The target is a DNA primase/polymerase bifunctional N-terminal domain-containing protein from Pseudonocardiaceae.

Target sequence: MEPWHVDESLASLVLAEGAVAVEVPASWGAEVSTHLRSAGPLGPILAIPGPRLRWLFLARPDPGPEARHVPPPDVRYWHGPRHIPAAESRWVVPPAGALPPVGAVRCAIRTVRRFW

Starting nanobody, numbered sequentially along its chain: EVQLVESGGGVVQPGGSLRLSCAASGFTFSYSIDYWYRQAAGIERELIASIFPDGGILYVDSVKGRFTISRDNSENTMYLQMNSLRAEDTGLYYCAKLVSDSSGPTSSSDFKLYWGQGTLVTVSS

The two are predicted to dock like this:
Amino acid sequence: MEPWHVDESLASLVLAEGAVAVEVPASWGAEVSTHLRSAGPLGPILAIPGPRLRWLFLARPDPGPEARHVPPPDVRYWHGPRHIPAAESRWVVPPAGALPPVGAVRCAIRTVRRFW
Amino acid sequence: EVQLVESGGGVVQPGGSLRLSCAASGFTFSYSIDYWYRQAAGIERELIASIFPDGGILYVDSVKGRFTISRDNSENTMYLQMNSLRAEDTGLYYCAKLVSDSSGPTSSSDFKLYWGQGTLVTVSS
């Protein structure tokens, strides 16, 4: 059973415990995905429309003190359980396979954002 | 040789229209997500439109209703129709393609991101 799904009746992405969604501006998304892939498998990636286009990278939490990481202002970490509004969203990478560790996503973002 | 070449930029009055083209050559991939980005002076590059292999399209809110992305697979070309142009639309417009080495992205796919060189759009009165 996957720790997430899209709830079409609520137009939302539902995260259960054991899932993380890492939200970045869509303008970074393709480069983050290529760097993430070089470190291991991709997880599902959801593109969400809005005032700014955003990509959500699904991941699993790392063991250890993840809460001590302070994300850049443009990056948000969503931890399950929760519902994330996802109306009119599209899969960049559809659901399949194992989730990457959230640390791999963080490293990919840092590589793209050389000025943090 | 994979190449993306934008064309169709120019100078236009507010309220006017332009159609940008992005001709792709050297591609034999079965899967790509196609993008238009823009960059105004002193600002980070902004993704404004995406077209997915299934034909799904996303826009940033500031262009929704005014811009239309489309693709002609037989000519290996994508387009951005820009209507009701405003001064804030001024910038360098880039096309990009995220391509997969398979029929669709999976957890084990390798991706390659290709960029065009950009075409300048100036909206001035």

Every structure and shift in binding described here is computed, not measured.

## Candidate 1

The binder's G104, in CDR3, has no lasting contact with the target. Does G to R at position 104 make a tighter or a looser binder than the start?

Prediction: Tighter, and it becomes the running best. The arginine finds no steady partner either, but binder T106 replaces S107 in a backbone hydrogen bond with target L42, and binder S108 settles against target T34. Bonds from binder S108 and D110 to target R37 disappear. Replacing a flexible glycine may help indirectly, by reshaping the loop.

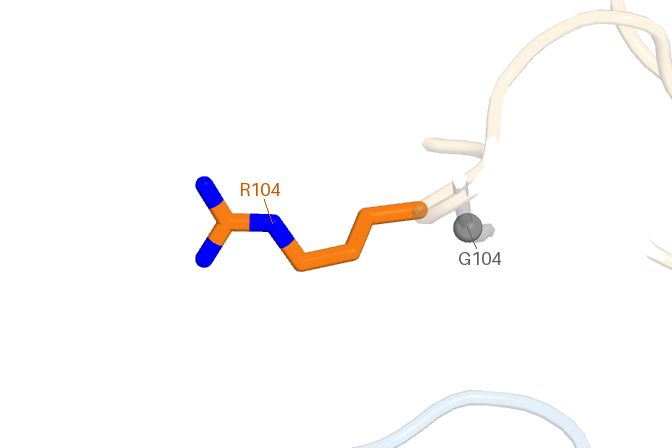
G to R at position 104, old residue in gray and new in orange, with no target residue (otherwise blue) near enough to draw. Throughout, dashed lines are the polar contacts of just the one model drawn; only those that persist from model to model count as bonds in the text.

## Candidate 2

Binder Y35 (CDR1) rests on target W55, and binder L98 (CDR3) on target A30. Do Y to K at position 35 and L to Q at position 98 push affinity up or down?

Prediction: Neither, it seems, so the running best stays. The lysine only grazes the target, while the glutamine keeps the A30 contact and hydrogen-bonds to target S33. That bond may offset the lost aromatic packing.

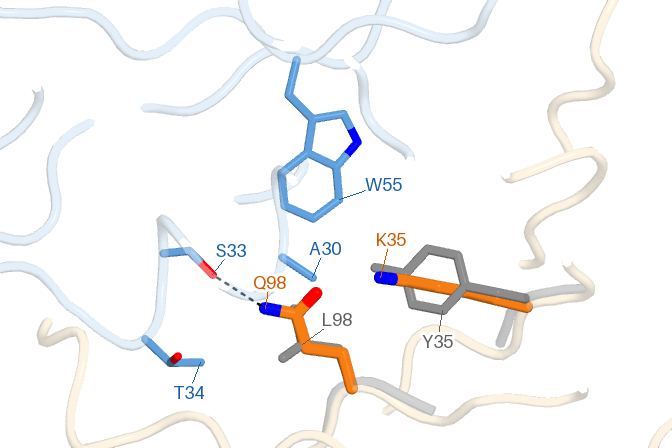
Y to K at position 35 and L to Q at position 98, with target A30, S33 and W55.

## Candidate 3

Binder P105 (CDR3) just brushes target V93. Does binding rise after P to I at position 105?

Prediction: No, it stays roughly flat, and the change is not kept. Isoleucine packs against V93, but binder Y31 loses its hydrogen bond to target V92, and binder E44 its salt bridge to target R113. Gains and losses plausibly cancel.

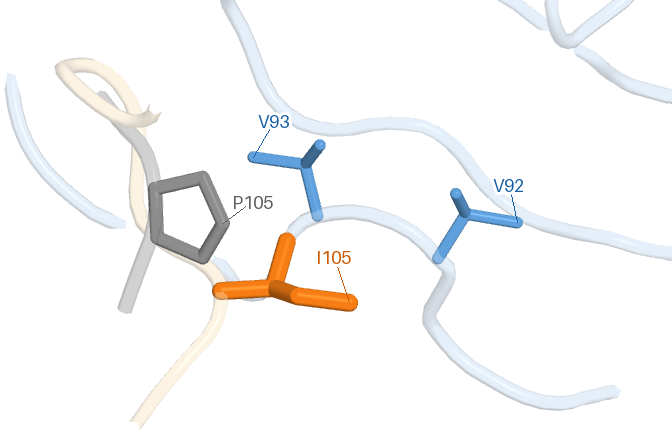
P to I at position 105, beside target V92 and V93.

## Candidate 4

Binder S107 (CDR3) makes faint contact with target L42. With S to L at position 107, how does binding compare with the running best?

Prediction: It is far weaker. Leucine bonds to the L42 backbone and lies against target G43, A96, G97 and A98. However, binder T106 and D61 lose backbone bonds to target L42 and G50, and binder K64 loses its salt bridge to target E88. Fitting the larger side chain may disturb the wider interface.

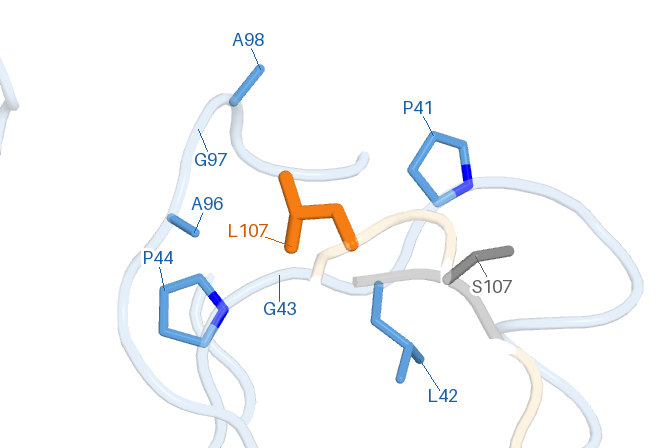
S to L at position 107 near target L42, G43 and A96 to A98, with the old binder overlaid on the new pose.

## Candidate 5

Binder L113 (CDR3) lies against A30 and E31 in a target helix. Does L to K at position 113 give a tighter or a looser binder?

Prediction: Much looser. Lysine still meets A30 and adds a salt bridge to E31, so the contacts do not explain the drop. One possibility is the cost of stripping water from a charge at a site suited to hydrophobic packing.

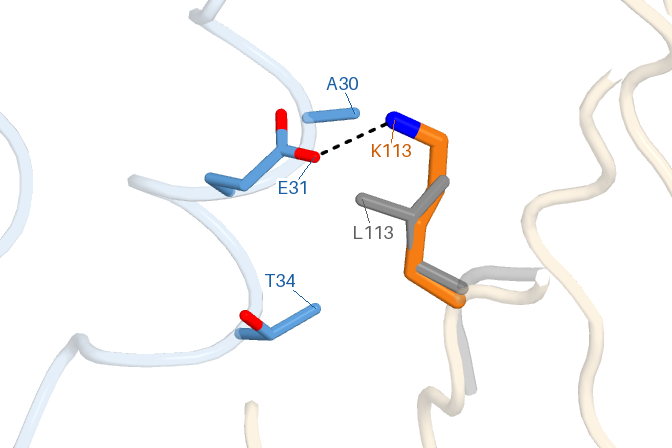
L to K at position 113, with target A30, E31 and T34.

## Candidate 6

Binder Y31 (CDR1) hydrogen-bonds to the backbone of target V92. Binder S108 (CDR3) nestles against target T34 and L36, bonding to the latter's backbone. Do Y to I at position 31 and S to L at position 108 move affinity up or down?

Prediction: Sharply down, with no reliable bound arrangement. Neither new side chain can form a hydrogen bond, a likely problem, though this pair cannot show which change matters more.

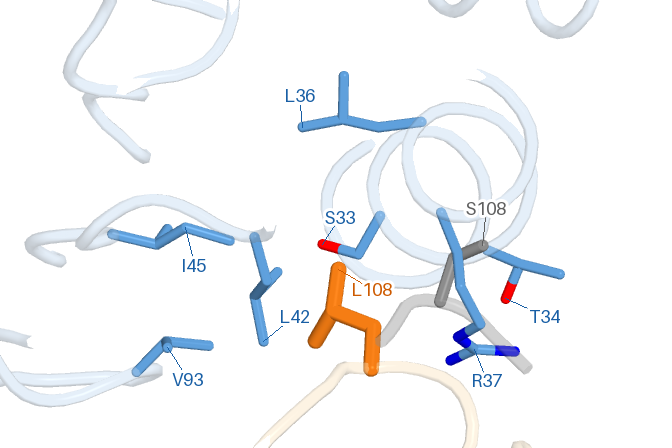
S to L at position 108, with target residues including T34, L36 and L42.

## Candidate 7

Binder F52 (CDR2) covers A47, R90 and V92 on the target's strands. Does binding rise after F to E at position 52?

Prediction: No, it falls steeply, and the binder cannot be placed with confidence. Although glutamate could in principle pair with R90, this patch seems to need a broad nonpolar surface.

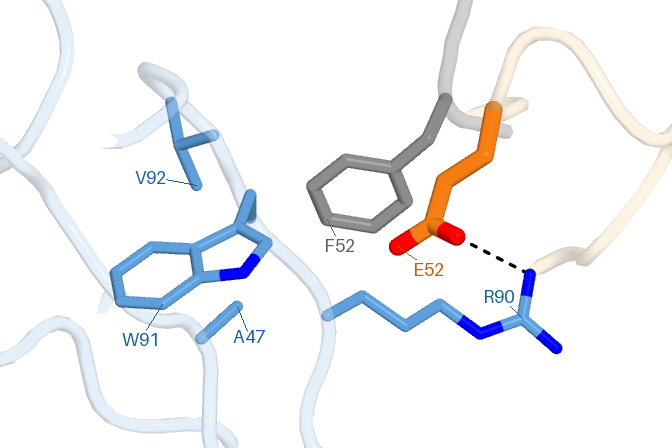
F to E at position 52, with target A47, R90, W91 and V92.

## Candidate 8

Binder Y31 bonds to the target's V92 backbone, and binder D54 (CDR2) forms a salt bridge with target R90. How does the binder fare with Y to G at position 31 and D to L at position 54?

Prediction: It binds far more weakly than the running best, and no dependable complex emerges. Glycine has no side chain and leucine no charge, so both polar links are presumably gone. Their separate costs are unknown.

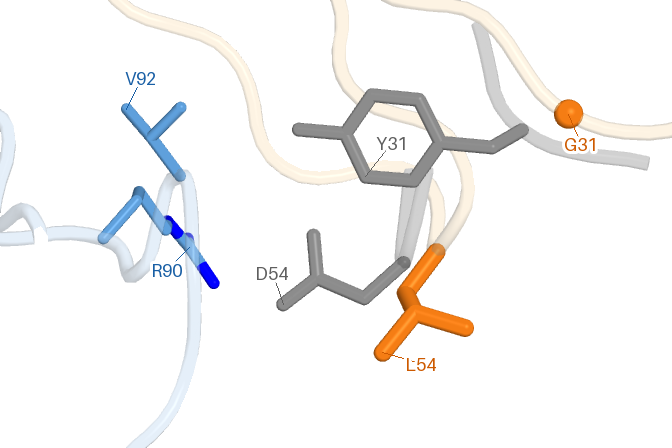
Y to G at position 31 and D to L at position 54, overlaid on the earlier pose beside target R90 and V92.

## Candidate 9

Binder Y35 leans on target W55, while binder Y59 (CDR2) skims target G50 and L53. Is the variant with Y to W at both positions 35 and 59 tighter or looser?

Prediction: Much looser. Binder W35 reaches target A30 as well as W55, and binder W59 only grazes target P49. Binder L98 loses its hold on A30, and binder E44 and T106 lose their polar links. The larger rings may crowd their neighbours, but neither can be blamed alone.

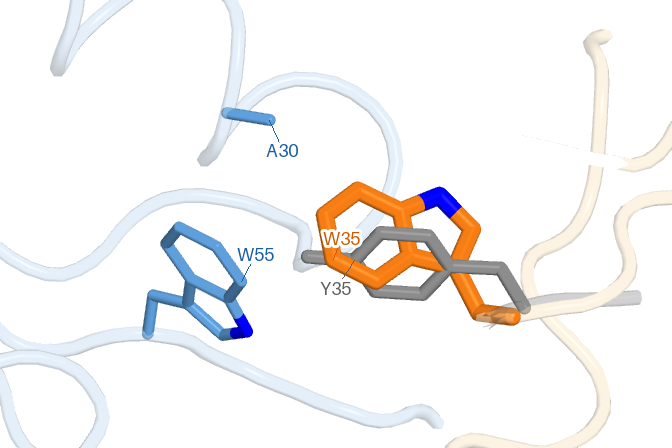
Y to W at position 35, with target A30 and W55.

## Candidate 10

Binder F52 spans target A47, R90 and V92, and binder S108 sits against target T34 and L36. Do F to V at position 52 and S to L at position 108 send affinity up or down?

Prediction: Far down. Valine reaches only R90. Leucine contacts target L36 and L42 without serine's hydrogen bond, and binder F111 comes away from target S33 and V93. Both thinner packing and the lost bond could contribute.

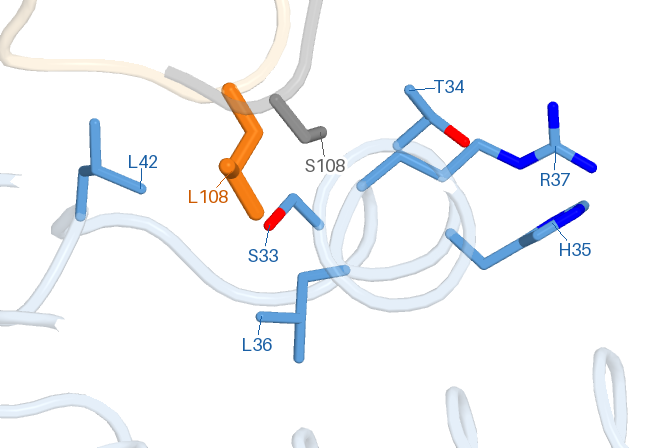
S to L at position 108, with target S33 to R37 and L42.

## Candidate 11

Binder Y35 touches target W55, and binder L113 touches target A30 and E31. Does binding rise after Y to S at position 35 and L to W at position 113?

Prediction: No, it stays about level, and neither change is kept. The binder shifts, and the serine makes no steady contact. Tryptophan lies against A30 and W55 and hydrogen-bonds to target S33, perhaps standing in for the missing tyrosine ring.

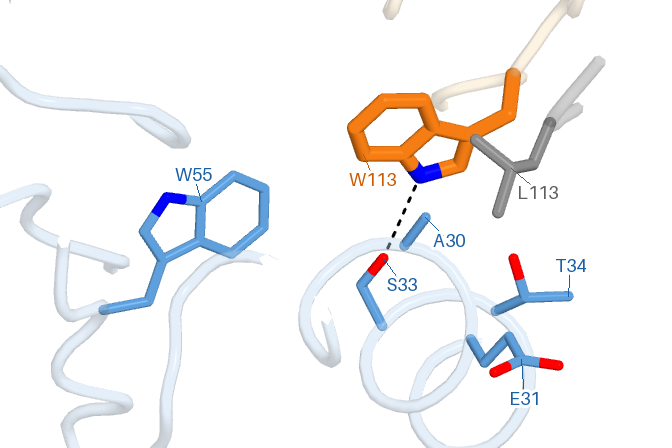
L to W at position 113, with target A30, E31, S33 and W55.

## Candidate 12

Binder Y31 bonds to the backbone of target V92, and binder G56 (CDR2) scarcely reaches target R90. How does the variant with Y to I at position 31 and G to E at position 56 compare with the running best?

Prediction: It binds far more weakly, with no trustworthy placement on the target. Each candidate replacing Y31 has fared this way, suggesting that the tyrosine matters, but each also carries a second change.

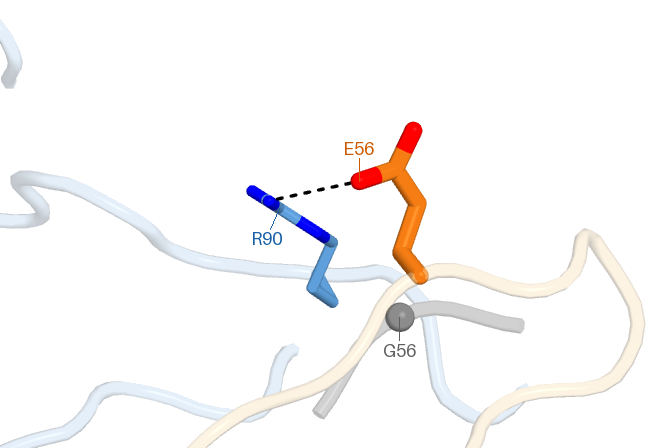
G to E at position 56, beside target R90.

## Candidate 13

Binder F111 (CDR3) sits among target S33, L42 and V93. Does F to S at position 111 make binding tighter or looser?

Prediction: Much looser, and the bound position becomes uncertain. A small polar serine probably leaves this largely hydrophobic site unfilled.

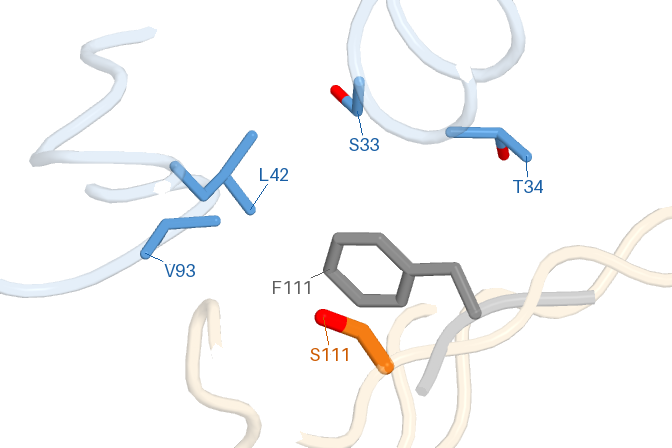
F to S at position 111, with target S33, T34, L42 and V93.

## Candidate 14

Binder Y59 lightly contacts target G50 and L53, while binder F111 presses on target S33, L42 and V93. Do Y to T at position 59 and F to L at position 111 push affinity up or down?

Prediction: Up, and both changes join R104 in the running best. Threonine only brushes L53, and leucine keeps S33 and L42 while giving up V93. Binder Y31, Y35 and R104 gain packing against target V92, A30 and P94, respectively. Smaller side chains may let the binder seat more closely while position 111 stays hydrophobic, though the credit cannot be divided.

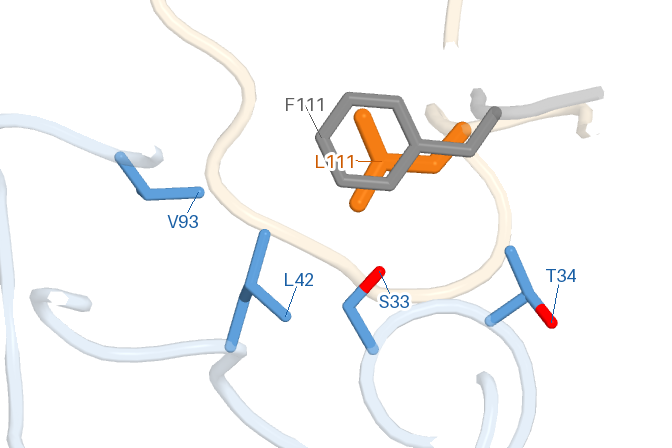
F to L at position 111, with target S33, T34, L42 and V93.

## Candidate 15

Binder S108 now hydrogen-bonds to the target backbone from S33 to L36 and fits against T34 and L36. Does binding rise after S to L at position 108 alone?

Prediction: No, it falls a long way. Leucine only grazes target R37 and L42, and the packing just gained by binder Y31, Y35 and R104 is lost. Serine's hydroxyl appears to cap the end of the target helix, which leucine cannot do.

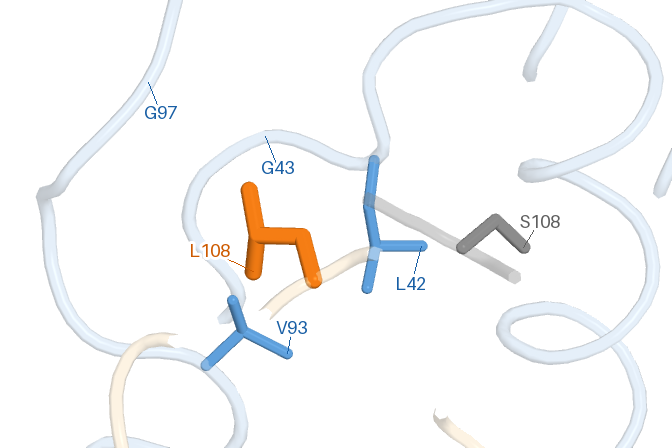
S to L at position 108 near target L42, G43, V93 and G97, with the old binder overlaid on the new pose.

## Which design comes out best?

Candidate 14 is predicted to bind far better than the start. It carries G to R at position 104, Y to T at position 59 and F to L at position 111.

Final sequence: EVQLVESGGGVVQPGGSLRLSCAASGFTFSYSIDYWYRQAAGIERELIASIFPDGGILTVDSVKGRFTISRDNSENTMYLQMNSLRAEDTGLYYCAKLVSDSSRPTSSSDLKLYWGQGTLVTVSS

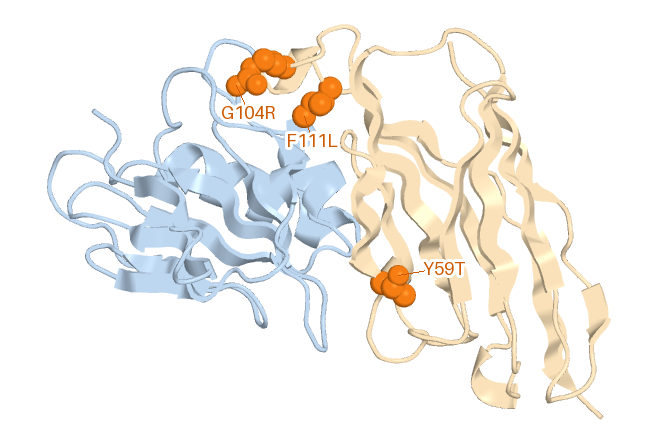
The final complex, target in pale blue and binder in pale orange, with side chains that differ from the start as orange spheres.

## What does this target want from a binder?

Along the target's helix and adjoining loop, the predictions favor a small hydrogen-bonding serine at binder position 108, a hydrophobic residue such as leucine at 111, and a nonpolar side chain at 113. They also favor arginine over glycine at 104, which in the final model contacts target P94 and the P95 backbone.

On the target's strands, they favor a large nonpolar ring at binder position 52. Binder Y31, bonded to target V92, and binder D54, paired with target R90, look worth keeping, though that evidence comes from paired changes. Binder Y35 seems replaceable when another change compensates. Binder Y37, L47 and L58 add packing but are untested.

The predictions disfavor glutamate at binder position 52, lysine at 113, serine at 111, and leucine in place of serine at 107 or 108, even where the substitution brings new contacts.